# Minibinder substitutions against a DUF4166 domain-containing protein

Target sequence: MGSDWYRLHPAVQARFLHEPKVSEPILYEGVMEKVHCSKAGWLFAQATRLIGNPLAPHRGRNVPMQVHLIKRPGQSGVYWQRSYFFDKTPFVVTSAKRENARHQLCEYVGFGFGMRLRTYARNGALHFVSERFFWEIAGVQIPLPHWLSPGRTHVSHTDLGHGTFRFTIAMDHALLGRTFYQTGVFHKAS

Starting binder sequence: GKHFLEMTPDEYARALLSDDSDEMYDEMYREFLALADDDDPLVAGMTRAEFVAFLRARARAYMAR

All structures and binding effects here come from computation, not measurement.

## Step 1: A to Y at position 59

In the prediction, this variant looks like a worse binder than the starting design, which remains the template (the best design so far). A59, in binder helix 3, only grazes target L50. Tyrosine may be too bulky here, but the variant cannot be placed reliably enough to tell.

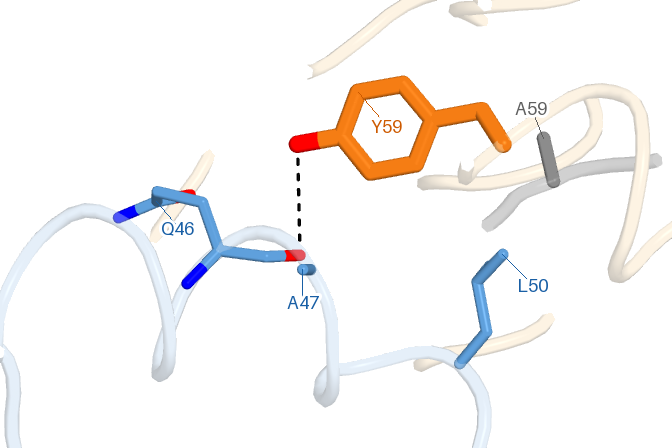
A to Y at position 59, with the old side chain gray, the new one orange, and target Q46, A47 and L50 blue. In every panel, a dashed line is a polar contact in that particular model; the text counts only contacts that most of the models share.

## Step 2: D to A at position 37 and F to G at position 54

When these substitutions enter the template, predicted binding weakens, and neither is kept. Binder loop residue D37 forms a salt bridge with target R59 and a hydrogen bond to the K39 backbone, while F54 in helix 3 rests against target L43. Both side chains are stripped away, but the variant's pose is uncertain and neither loss can be singled out.

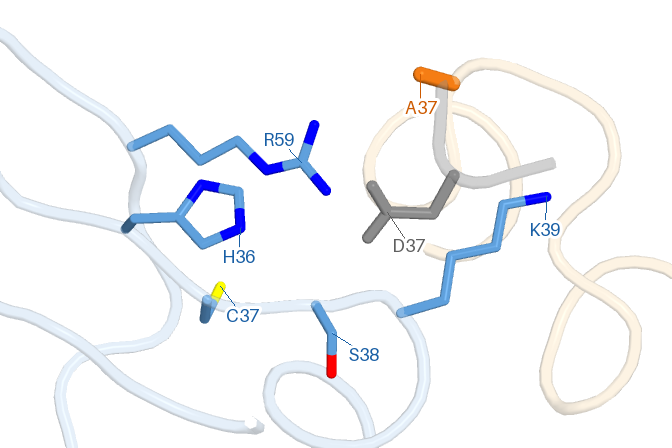
D to A at position 37, overlaid on the template's pose, near target H36, C37, S38, K39 and R59.

## Step 3: L to F at position 55

With this substitution in place, the binder is predicted to bind far better, and it becomes the template. L55 in helix 3 contacts target L43, Q46 and A47; F55 keeps L43 and Q46. Binder F32 now reaches target L43 and binder F54 reaches A47, although binder P9, M28 and D37 lose contact with target F111, Q46 and S38, respectively. The larger ring may improve hydrophobic packing around the target helix.

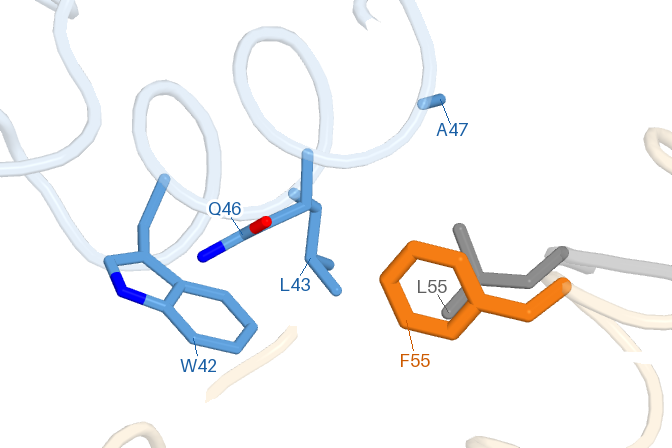
L to F at position 55, beside target W42, L43, Q46 and A47.

## Step 4: R to P at position 58

This variant is expected to bind better and is carried forward. R58 in helix 3 only brushes target A47 and L50, whereas proline sits against L50. Binder M7 also gains a backbone hydrogen bond to target R49. The nonpolar patch may prefer an uncharged neighbor, even one that usually strains helices.

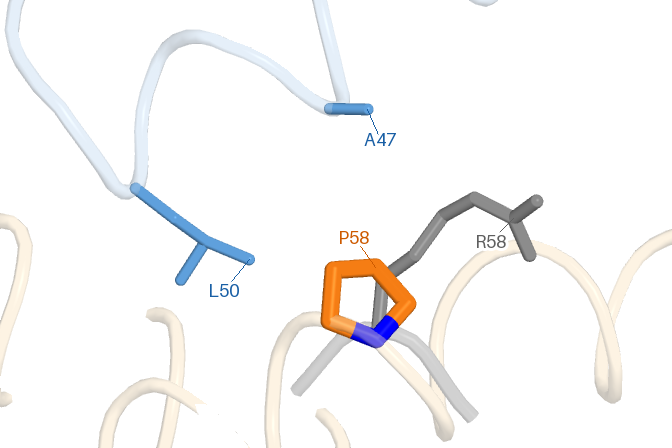
R to P at position 58, beside target A47 and L50.

## Step 5: F to V at position 32

Set against the template, this variant shows inferior computed binding and is dropped. F32 in helix 2 spans target K39, W42 and L43. Valine keeps K39 and W42 but seems too short to reach L43. Elsewhere, binder M28 gains target W42, and binder L42 loses target L175.

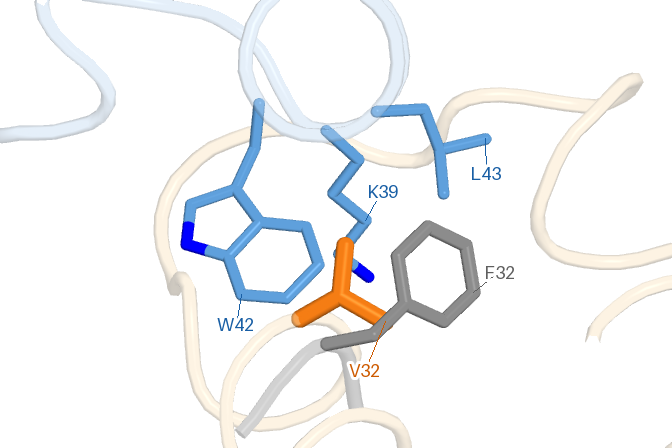
F to V at position 32, beside target K39, W42 and L43.

## Step 6: M to F at position 46

Against the target, this form is predicted to perform on a par with the template, which stays. Both side chains contact target L43 from a binder loop, so the ring apparently adds little.

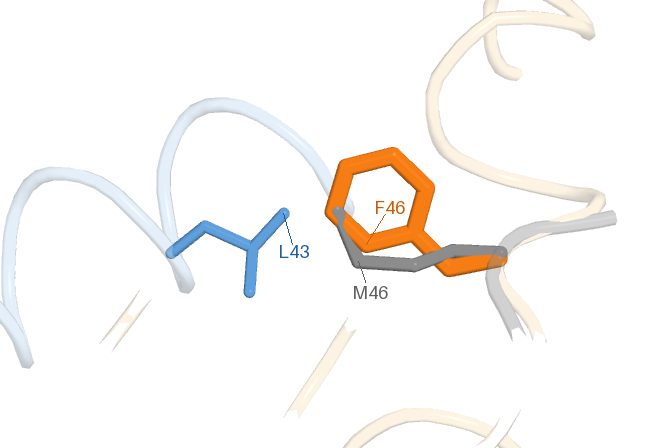
M to F at position 46, beside target L43.

## Step 7: F to E at position 32 and L to W at position 42

As modelled, this variant looks like a far worse binder than the template and is discarded. Glutamate puts a charge where binder F32 meets target K39, W42 and L43. Tryptophan adds bulk where binder loop residue L42 meets target L175 and L176. Either could hurt, and no dependable pose emerges to distinguish them.

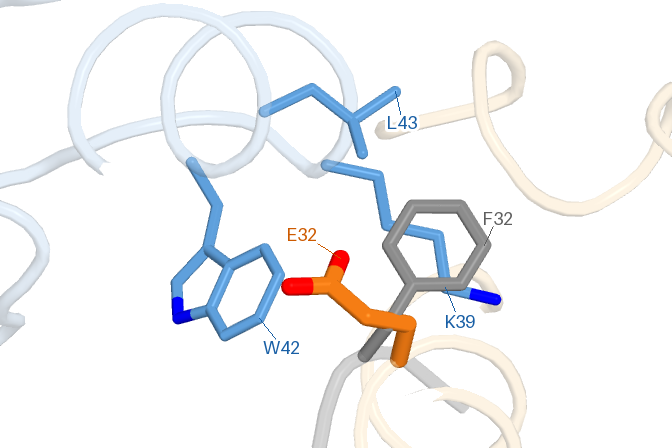
F to E at position 32, overlaid on the template's pose, near target K39, W42 and L43.

## Step 8: P to F at position 58

When phenylalanine is introduced here, predicted binding is essentially unchanged, so proline stays. The contact shifts from target L50 to A47. This suggests that the benefit in step 4 comes from replacing arginine with something nonpolar, more than from proline's shape.

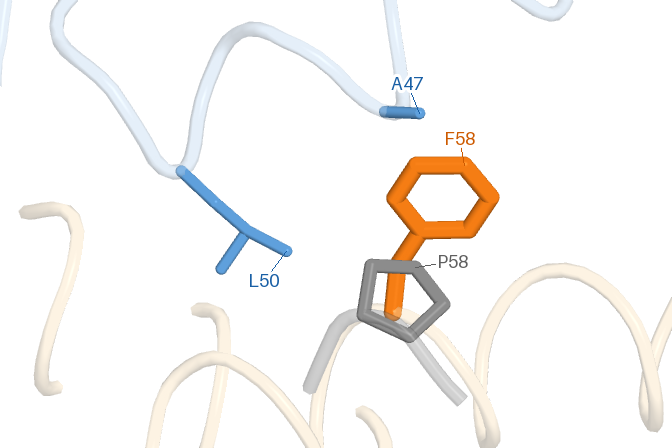
P to F at position 58, beside target A47 and L50.

## Step 9: D to S at position 38

With serine in place, the binder is expected to bind about the same, and the template stands. Binder loop residue D38 touches target S38, while serine has no lasting partner, so that contact seems dispensable.

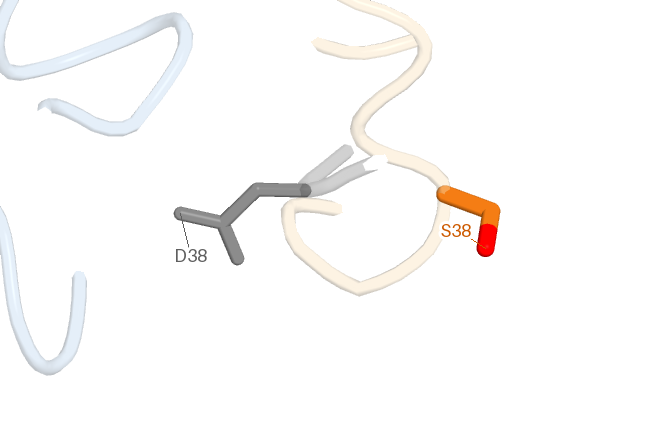
D to S at position 38, with the old binder overlaid on the new pose and no target residue close enough to draw.

## Step 10: L to M at position 42

This variant binds about equally, by prediction, and is not adopted. Binder L42 contacts target L175 and L176, while methionine keeps only L176. Partial hydrophobic coverage of this target loop may be enough.

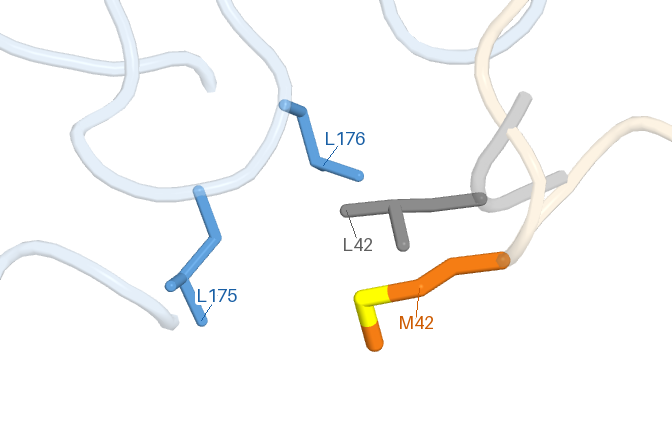
L to M at position 42, beside target L175 and L176.

## Step 11: L to E at position 5

Compared with the template, this variant has far inferior predicted binding, so leucine stays. L5, in the binder's N-terminal loop, lies against target R49. Glutamate could in principle pair with arginine, yet the variant has no reliable pose. In this template, the loop may depend on leucine's packing.

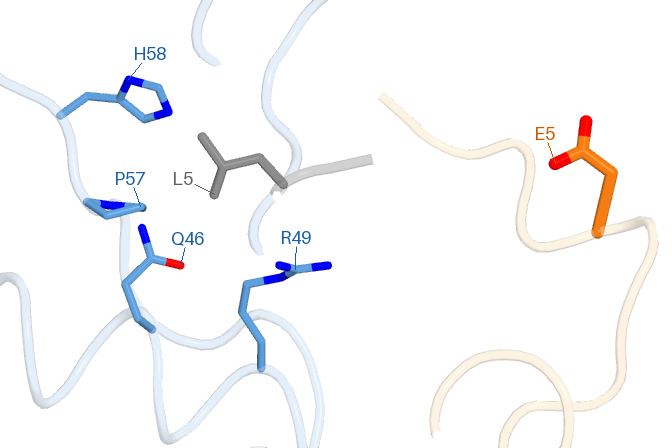
L to E at position 5, overlaid on the template's pose, near target Q46, R49, P57 and H58.

## Step 12: Y to W at position 12 and A to D at position 36

This form is predicted to perform better than the template and replaces it. In helix 1, W12 keeps tyrosine's hydrogen bond to the target Q46 backbone and its contacts with R49 and L50, but loses the packing against Q46. Binder loop residue D36 skims target K39, where alanine has no steady contact.

Binder M28, E31 and F55 all gain contact with target W42. Better enclosure of that ring may explain the result, though neither substitution can be credited alone.

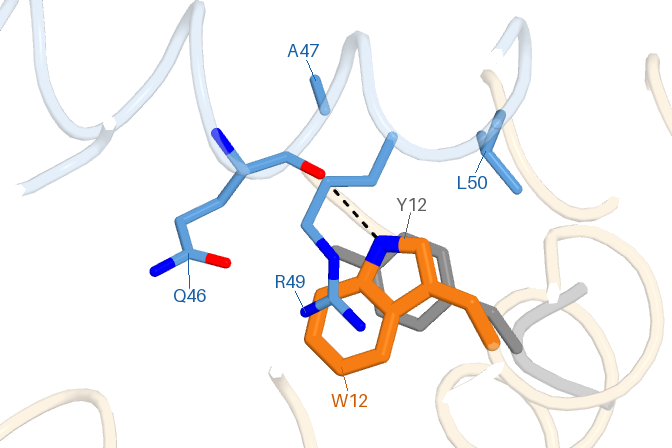
Y to W at position 12, beside target Q46, A47, R49 and L50.

## Step 13: F to D at position 4

In the prediction, this variant looks like a better binder and becomes the template. Binder F4 makes a backbone hydrogen bond to target R49, whereas D4 has no persistent target contact. Instead, binder H3 and L5 form backbone hydrogen bonds to R49. Binder P9 also gains target G52, while binder V43 loses target L43. The benefit seems indirect, through a rearranged N-terminal loop.

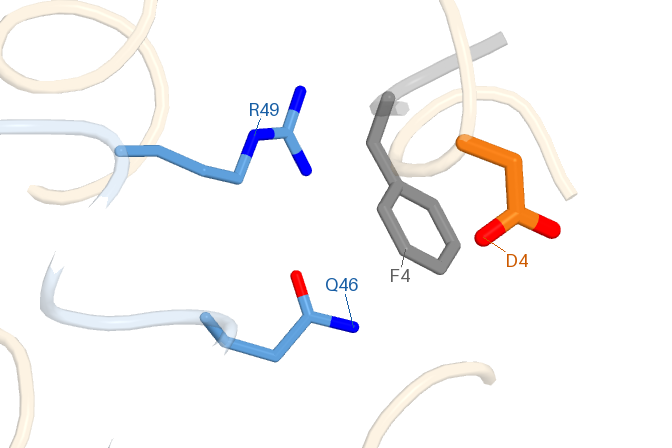
F to D at position 4, near target Q46 and R49.

## Step 14: F to E at position 32

When this substitution enters the template alone, predicted binding is greatly weakened, and F32 stays. The variant cannot be confidently placed. Glutamate presumably fails to replace the ring's packing against target W42 and L43, despite the positive K39 nearby. This could suffice to explain step 7, leaving the effect of tryptophan at binder position 42 unknown.

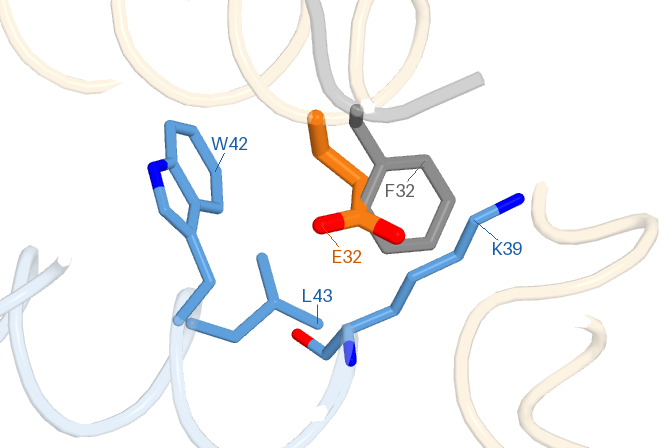
F to E at position 32, beside target K39, W42 and L43.

## Step 15: L to R at position 33

With arginine in place, modelled binding is about the same, and the template is unchanged. Both residues only graze target K39 from helix 2, which may be why the added charge matters little.

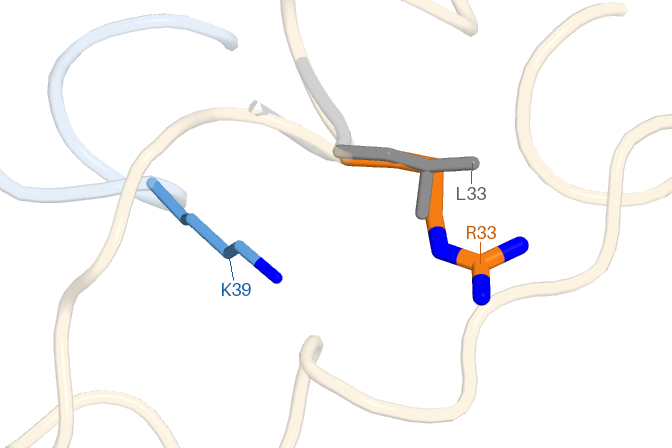
L to R at position 33, near target K39.

## Step 16: E to V at position 31

This variant is expected to bind worse and is set aside. Both side chains contact target W42 from helix 2, but binder H3 and L5 lose their backbone hydrogen bonds to target R49. That loss may contribute, although the local contacts do not explain it.

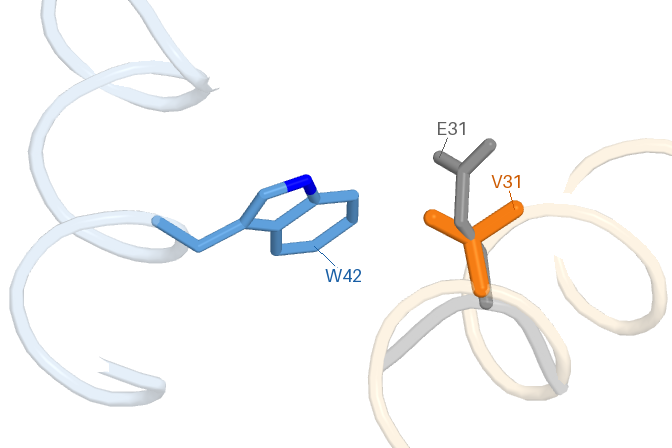
E to V at position 31, beside target W42.

## Step 17: L to E at position 5

Set against the current template, this variant is about equal in predicted binding and is not kept. Binder L5's backbone hydrogen bond to target R49 is lost, but E5 hydrogen-bonds to target H58 and leans on F91. Binder D4 takes over from H3 in bonding to R49. The contrast with step 11 suggests that the intervening substitutions let the loop accommodate glutamate.

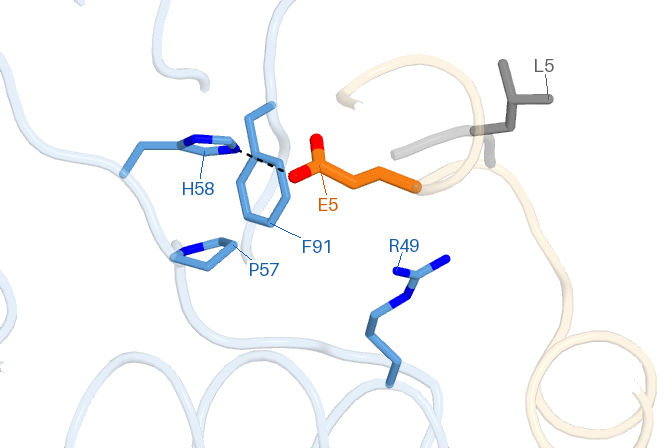
L to E at position 5, with the old binder overlaid on the new pose, near target R49, P57, H58 and F91.

## The resulting design and what the target favors

The best design is the template from step 13, predicted to bind far better than the start. It carries D4, W12, D36, F55 and P58.

Final binder sequence: GKHDLEMTPDEWARALLSDDSDEMYDEMYREFLALDDDDDPLVAGMTRAEFVAFFRAPARAYMAR

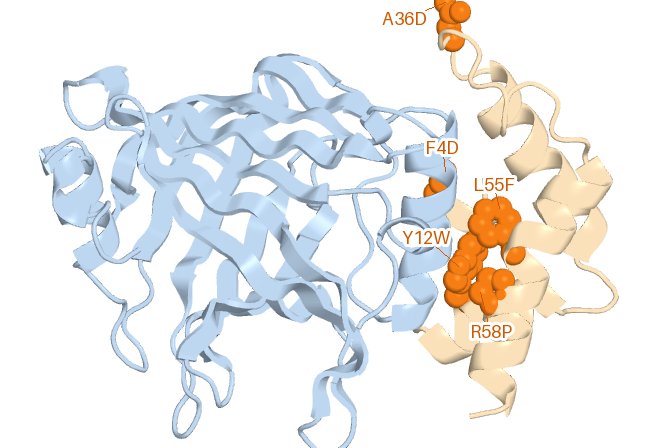
The final complex, with the target pale blue, the binder pale orange, and side chains that differ from the start as orange spheres.

The predictions favor hydrophobic coverage of target W42, L43, A47 and L50. Phenylalanines at binder positions 32 and 55 have the clearest support, with F51, F54 and Y62 lining the same surface. Position 58 suits proline or phenylalanine, position 46 methionine or phenylalanine, and position 42 leucine or methionine.

Around this core, the favored design makes polar contacts: binder W12 with the target Q46 backbone, binder D37 with target K39 and R59, and the N-terminal backbone with target R49. Aspartate is preferred to phenylalanine at position 4. W12 and D36 are supported only as a pair, while positions 33 and 38 tolerate the changes tried.

The predictions disfavor valine and especially glutamate at position 32, valine at 31, arginine at 58, tyrosine at 59, and removing D37 and F54 together. Glutamate at position 5 is costly in one template and neutral in another, so it needs judging in context.